The target is a DUF2384 domain-containing protein from Rhodoferax sp.

Target sequence: MPVTASVPTTQPDPGIVLAKATLKAATLLGFTGTVLGKVIGLSEASISRIGMGGRPLQPHTKEGELAALLVRTFSALDAMVGNDPQCRLAWLTSHNKALNGTPKDLMQTVQGLVLVTGYLDSMRTKI

Starting nanobody, numbered sequentially along the chain: QVQLAESGGGLVQAGGSLRLSCAASGRTSSIWLMGWFRQAPGKERDFVAGIMMRDGNAYYADSVKGRFTITRDNYKNTLYLQMDSLKPEDTAVYYCKGVEFKGGGEPSEQVWGQGTLVTVSS

Co-folded model of the target and the binder:
Amino acid sequence: MPVTASVPTTQPDPGIVLAKATLKAATLLGFTGTVLGKVIGLSEASISRIGMGGRPLQPHTKEGELAALLVRTFSALDAMVGNDPQCRLAWLTSHNKALNGTPKDLMQTVQGLVLVTGYLDSMRTKI
Amino acid sequence: QVQLAESGGGLVQAGGSLRLSCAASGRTSSIWLMGWFRQAPGKERDFVAGIMMRDGNAYYADSVKGRFTITRDNYKNTLYLQMDSLKPEDTAVYYCKGVEFKGGGEPSEQVWGQGTLVTVSS
């Protein structure tokens, strides 16, 4: 018998789990693959491979950390708007005076994503 | 609990104006966001305008930008929707909504008013 060097991947893979969560969040935020690529720092080809299930999104990489931040941003926004998709999208596409920009556009840079996440986190605090 | 009551609806000719009010009562300090939604006959509720209670940032559906203005009066616990340049497609029942912070990882709670009818005739 030849050596069987690999074990079948029947267990949940954290990279696959993060990839699925990221794609779902991007879809619900109305992001194209091009926009998602700008947000998490991956090429359109890489986003396409992730969407087809051919590539995991490893949590402990820079793109994995940005993807996790995007998922957190979606969760915070969704909670703030009471799970309303229309309100969520209107918020994303409207100019926000506190952020001095449109959140969807800001999120396409690392600095802007951090700013948007921080804004939403500050709105969720009791203080 | 928070309760919301809308008023100010009515019949108006196209190009006209109306101002809706939403009076909030009860424990209003936990409301993160307030807003207006509308429902035309046979359609789902559509978002119109919202305002963040903490910093007053307002945002609008594309269909009403430049024509509608959401404002608040924190002293009276009242939300307003000034509707200008009204069109027949603005005809709907308008609902006030509040989203309440629960804390501790609890889901947000939505509160709705009973609605006020706006009819815009051509």
């Amino acid at each position: 018998m030849p050596v069987t060097a690999s074990v079948p991947t029947t267990q949940p893979d954290p990279g696959i789990v993060l990839a699925k969560a990221t794609l779902k969040a991007a879809t619900l935020l109305g992001f194209t693959g091009t926009v998602l690529g700008k947000v998490i720092g991956l090429s359109e080809a890489s986003i396409s491979r992730i969407g087809m299930g051919g590539r995991p999104l490893q949590p402990h990489t820079k793109e994995g950390e940005l993807a996790a931040l995007l998922v957190r941003t979606f969760s915070a926004l969704d909670a703030m708007v009471g799970n309303d998709p229309q309100c969520r999208l209107a918020w994303l596409t409207s100019h926000n005076k506190a952020l001095n920009g449109t959140p969807k556009d800001l999120m396409q840079t690392v600095q802007g994503l951090v700013l948007v996440t921080g804004y939403l986190d500050s709105m969720r605090t009791k203080i | 609990q928070v309760q919301l009551a809308e008023s100010g609806g009515g019949l108006v000719q196209a190009g006209g104006s109306l101002r809706l009010s939403c009076a909030a009562s009860g424990r209003t300090s936990s409301i993160w966001l307030m807003g207006w939604f509308r429902q035309a006959p046979g359609k789902e509720r559509d978002f119109v305008a919202g305002i963040m209670m903490r910093d007053g940032n307002a945002y609008y559906a594309d269909s009403v930008k430049g024509r509608f203005t959401i404002t608040r009066d924190n002293y009276k616990n009242t939300l307003y929707l000034q509707m200008d340049s009204l069109k027949p497609e603005d005809t709907a029942v308008y609902y006030c909504k509040g989203v309440e912070f629960k804390g501790g990882g609890e889901p947000s709670e939505q509160v709705w008013g009973q609605g006020t009818l706006v009819t815009v005739s051509s």

All structures are computed, and whether a mutation strengthens, weakens or preserves binding is predicted rather than measured.

The first design carries G103K in CDR3, and its predicted effect on complex formation is negligible. The glycine has no stable contact with the target, and the lysine only grazes target Ile127, which suggests a peripheral position. The starting sequence remains the current lead.

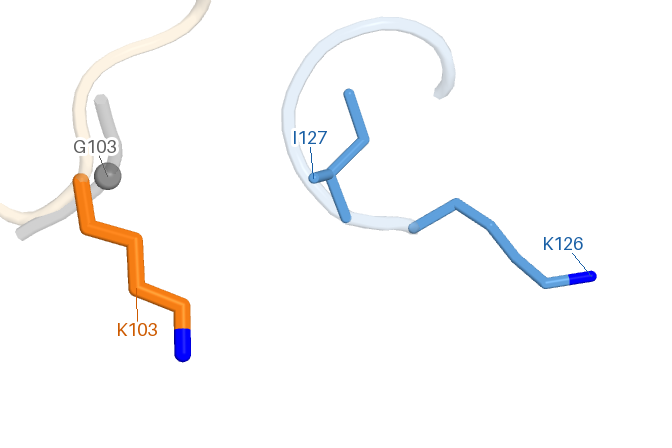
G103K near target Lys126 and Ile127, with the old side chain in gray, the new in orange and target residues in blue. Here and below, any dashes link polar atoms that lie close in one sampled model; the text follows the consensus of the predictions, so the two can differ.

The computed outcome of S108T, also in CDR3, is no real change in binding. The serine hydrogen-bonds to the backbone of target Ala79, whereas threonine, with its extra methyl group, rests against that residue instead. One contact may offset the other, and the mutation is not kept.

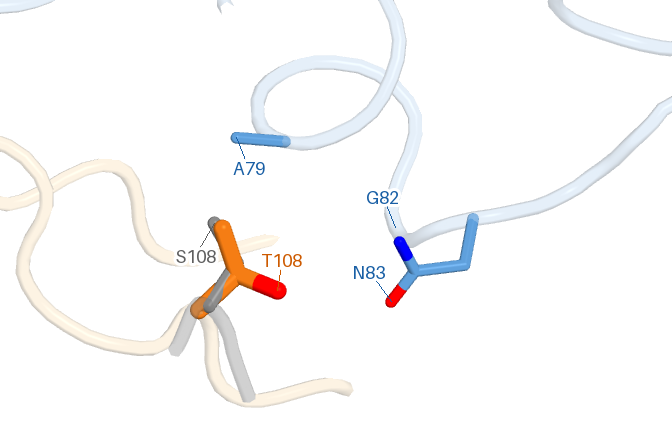
S108T with target Ala79, Gly82 and Asn83.

With M52F in CDR2, predicted affinity is much higher. The methionine lies against target Met80, Tyr119 and Met123; phenylalanine keeps these contacts and also reaches Trp91 and Leu120. The rigid ring probably fills this hydrophobic pocket more completely, outweighing the loss of a hydrogen bond from binder Asn57 and of the salt bridge between binder Lys97 and target Asp84. This design becomes the current lead.

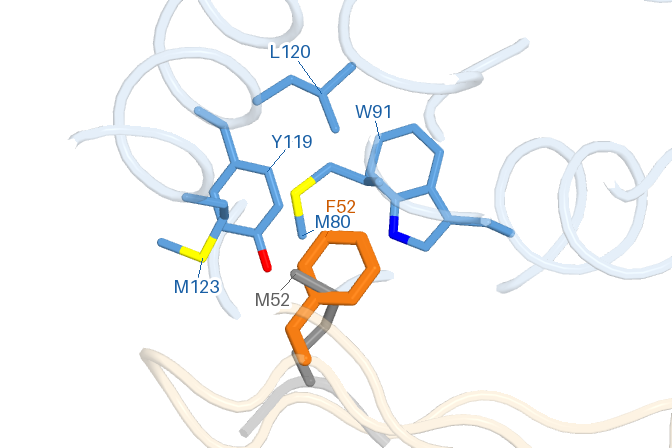
M52F with target Met80, Trp91, Tyr119, Leu120 and Met123.

F52Y has a large predicted cost for complex formation. The phenylalanine's pocket contacts give way to a model with no reliable binding arrangement. Tyrosine adds only a hydroxyl, so the pocket may lack room or a polar partner for it. Phe52 stays.

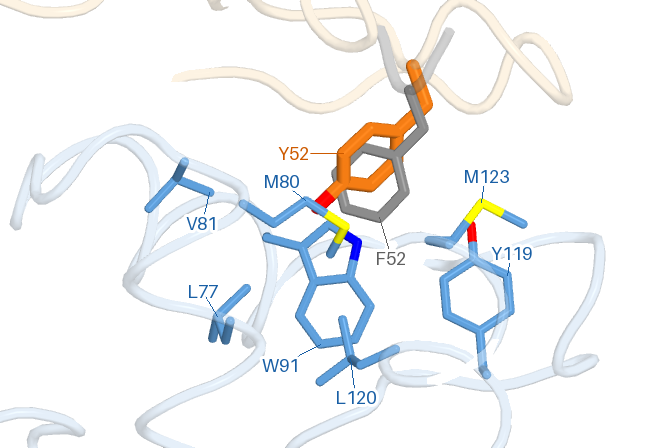
F52Y with target Leu77, Met80, Val81, Trp91, Tyr119, Leu120 and Met123.

The modelled outcome of Y59I in CDR2 is a loss of binding. The tyrosine covers target Cys87, Ala90 and Trp91, but the shorter isoleucine misses Cys87. Binder Phe52 also loses Tyr119 and Leu120, and binder Lys97 loses its hydrogen bond to target Val81. The broad ring may help seat its neighbors, and it is retained.

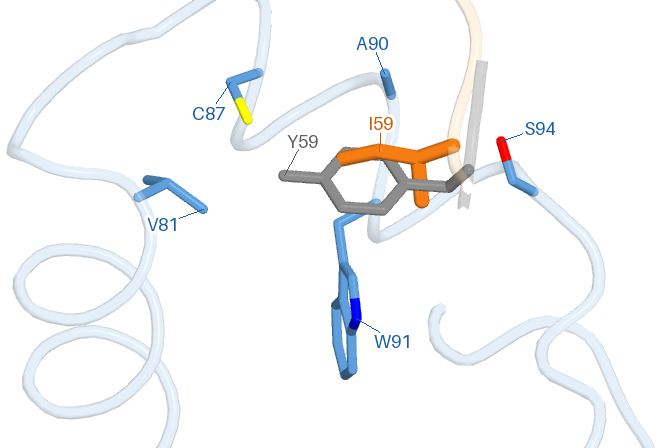
Y59I with target Val81, Cys87, Ala90, Trp91 and Ser94.

Once V99W is in CDR3, affinity is expected to be lower. The valine nestles against target Met80, Val81 and Gly82. Tryptophan hydrogen-bonds to the Val81 backbone and reaches Cys87, but gives up Met80 and Gly82. Although polar contacts form elsewhere, binder Trp32 loses target Ala79, binder Phe52 loses Leu120, and binder Arg45 loses Gln86. The bulky ring probably shifts the interface, and the current lead stands.

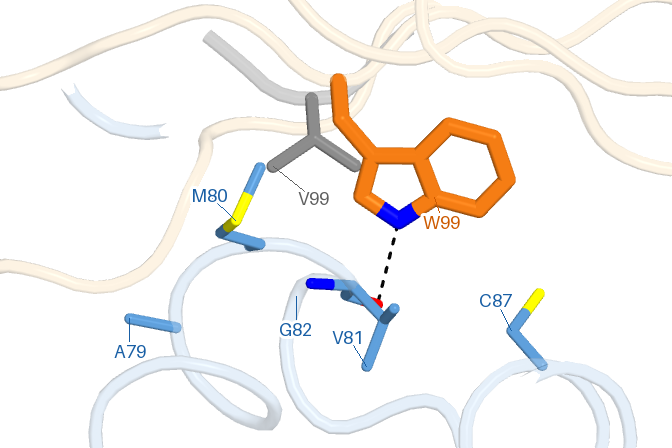
V99W with target Ala79, Met80, Val81, Gly82 and Cys87.

F52L brings a large predicted loss in complex formation. Of the target pocket that phenylalanine fills, leucine contacts only Met80, and the polar contacts of binder Asn57 and Lys97 that disappeared with M52F return without rescuing the design. Taken with methionine and tyrosine, this suggests that the pocket favors a flat, wholly nonpolar ring. Phe52 is kept.

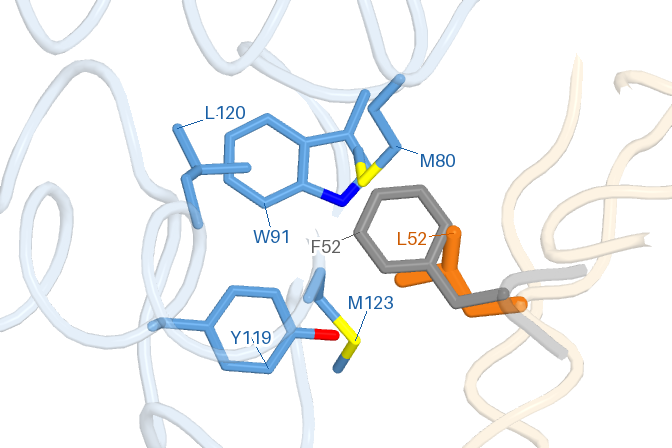
F52L with target Met80, Trp91, Tyr119, Leu120 and Met123.

The computed outcome of K97N in the binder's CDR3 is weaker binding. The lysine hydrogen-bonds to the backbone of target Val81, whereas asparagine, probably too short, makes no lasting contact. Binder Val99 also loses Val81, and a new backbone hydrogen bond from binder Tyr60 to target Ser94 does not compensate. The lysine stays.

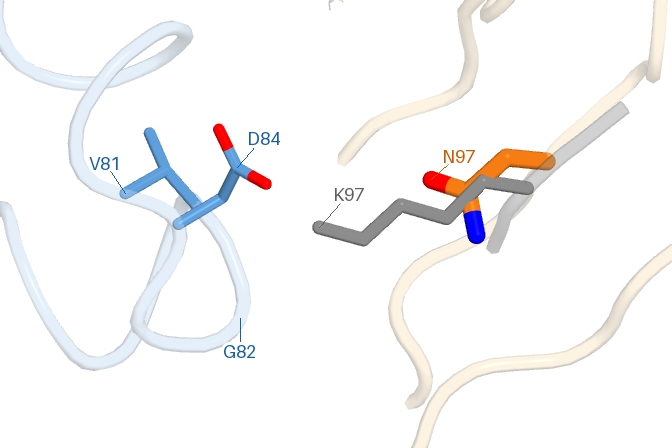
Binder K97N with target Val81, Gly82 and Asp84.

With D55Y in CDR2, predicted affinity is much lower. The aspartate hydrogen-bonds to target Tyr119 and sits against both it and Met123, at the edge of the pocket holding binder Phe52. With tyrosine, the complex cannot be modelled with confidence, possibly because the carboxylate is gone. The current lead is unchanged.

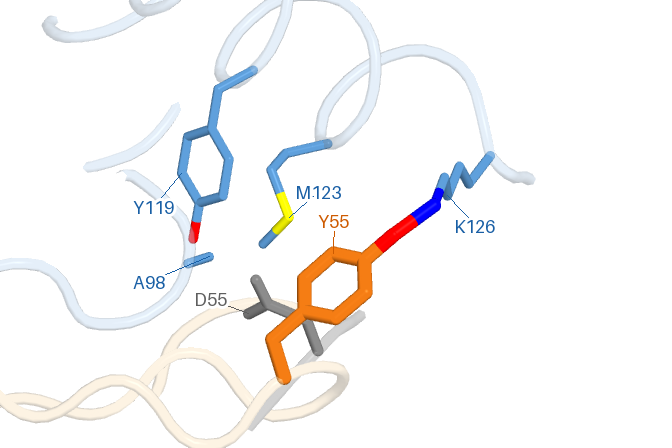
D55Y with target Ala98, Tyr119, Met123 and Lys126.

For D55S, the predicted consequence for complex formation is a severe loss. Serine is small and can hydrogen-bond, yet it too yields no dependable placement on the target. Bulk alone therefore cannot explain both results; the aspartate's charge or its geometry toward target Tyr119 probably matters. Asp55 is retained.

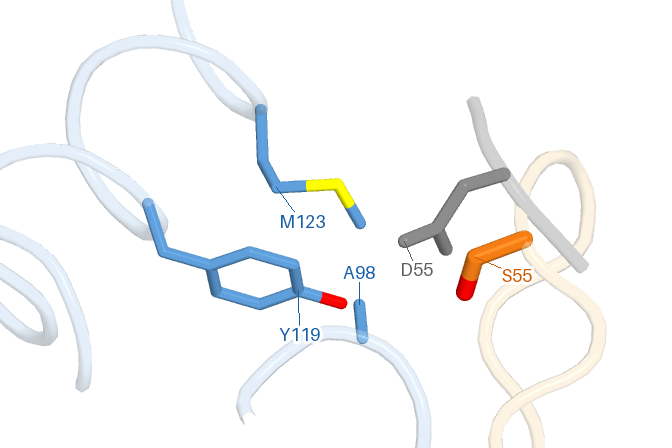
D55S with target Ala98, Tyr119 and Met123.

The modelled outcome of V99L is a large loss of binding. Leucine keeps target Val81 but leaves Met80 and Gly82. Despite gains elsewhere, binder Trp32, Phe52 and Asp55 lose target Ala79, Leu120 and Tyr119, respectively. Leucine fares worse than the larger tryptophan, so shape appears to matter as well as size. Val99 stays.

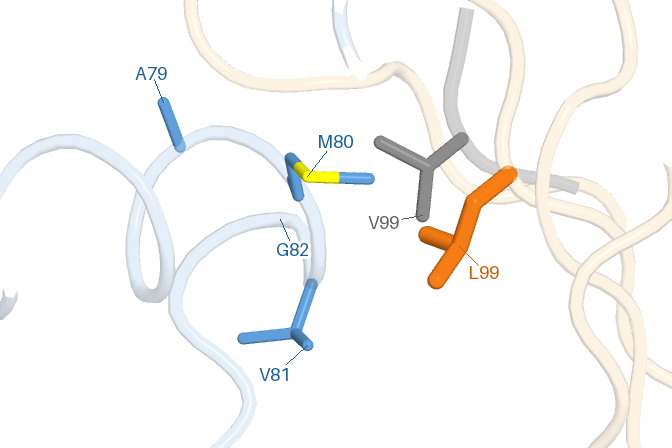
V99L with target Ala79, Met80, Val81 and Gly82.

Once F101Q is in CDR3, affinity is expected to be higher. The phenylalanine leans on target Lys126, while glutamine only brushes Arg124 and Lys126, and the salt bridge from binder Lys97 to target Asp84 reappears. A polar side chain may suit this charged edge better, although the contacts do not settle the cause. This design becomes the current lead.

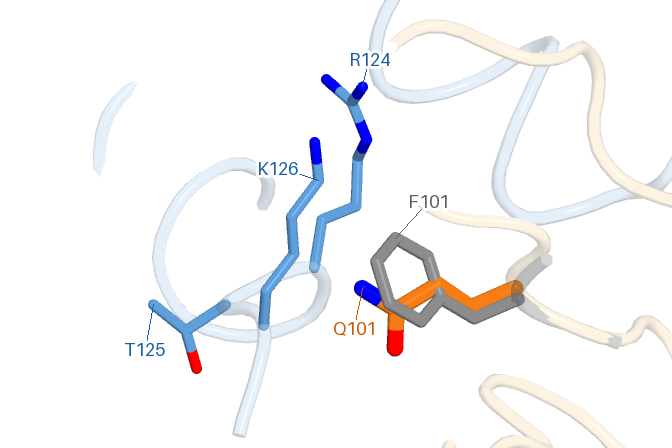
F101Q with target Arg124, Thr125 and Lys126.

V99A carries a large predicted penalty for complex formation. Alanine retains only a faint contact with target Met80, leaving Val81 and Gly82. Binder Trp32, Leu33 and Gln110 lose target Ala79, Cys87 and Gly82, respectively. Since smaller and larger replacements all do worse, valine's compact branched shape seems to match this spot, and it is kept.

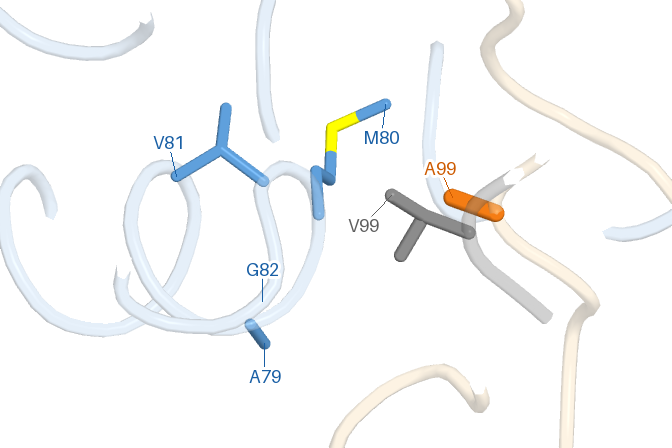
V99A with target Ala79, Met80, Val81 and Gly82.

The computed outcome of L33N in CDR1 is a gain in binding. The leucine contacts target Met80, Val81 and Cys87, whereas asparagine only skims Met80 and Val81. Binder Phe37 picks up Cys87, and the salt bridge to target Asp84 disappears again. These changes do not readily explain the gain. The design becomes the current lead.

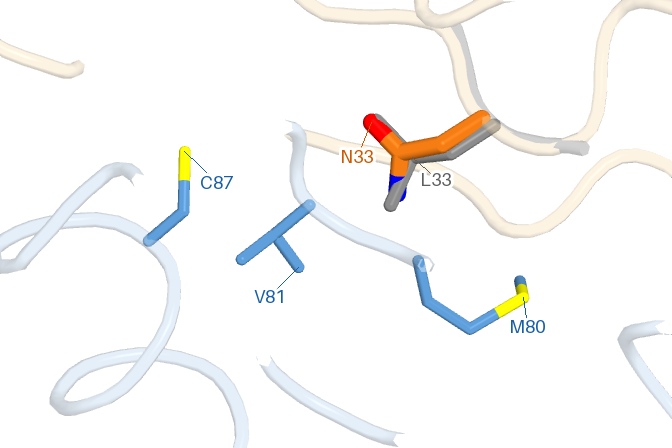
L33N with target Met80, Val81 and Cys87.

With S108M, predicted affinity is lower. Methionine replaces the serine's hydrogen bond to target Ala79 with a nonpolar contact, and binder Lys97 loses its bond to target Val81. Threonine makes a similar exchange at Ala79 without penalty, so the longer side chain is the likelier cause, perhaps by displacing CDR3. Ser108 stays.

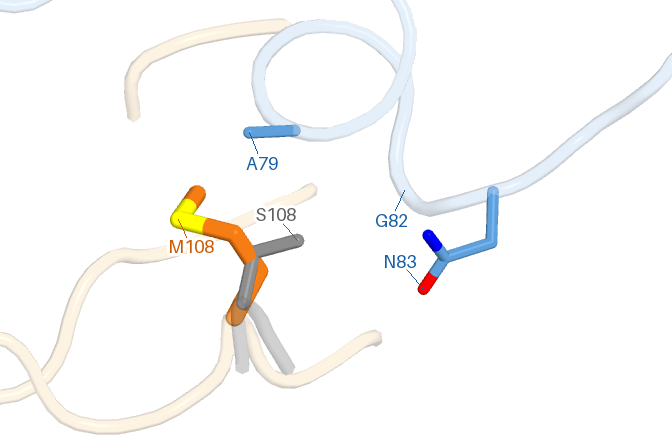
S108M with target Ala79, Gly82 and Asn83.

The best design combines L33N, M52F and F101Q, and is predicted to bind far better than the starting nanobody.

Final sequence: QVQLAESGGGLVQAGGSLRLSCAASGRTSSIWNMGWFRQAPGKERDFVAGIFMRDGNAYYADSVKGRFTITRDNYKNTLYLQMDSLKPEDTAVYYCKGVEQKGGGEPSEQVWGQGTLVTVSS

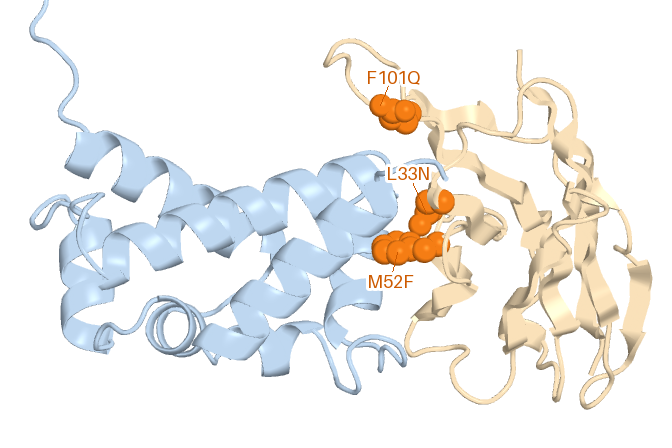
The whole final complex, with the target in pale blue, the binder in pale orange and side chains that differ from the start as orange spheres.

For this target, the predictions favor phenylalanine at binder position 52, in the pocket formed by target Met80, Trp91, Tyr119, Leu120 and Met123. Beside it, they favor aspartate at 55 to hydrogen-bond with target Tyr119, and tyrosine at 59 across target Cys87, Ala90 and Trp91. Target Val81 and Gly82 are best met by a compact valine at binder position 99, with a long lysine at 97 reaching the Val81 backbone. Binder Trp32, Phe47 and Arg54 also contribute extensive modelled contacts, but are not varied here.

Polar amides are favored over the original hydrophobic residues at binder positions 33 and 101, and a small hydroxyl-bearing side chain suits 108. The predictions argue against a hydroxyl or an aliphatic side chain at 52, removing the carboxylate at 55, shortening 59 or 97, resizing 99 and lengthening 108. The salt bridge to target Asp84 comes and goes without tracking predicted binding, so it is not worth pursuing at the expense of the hydrophobic fit.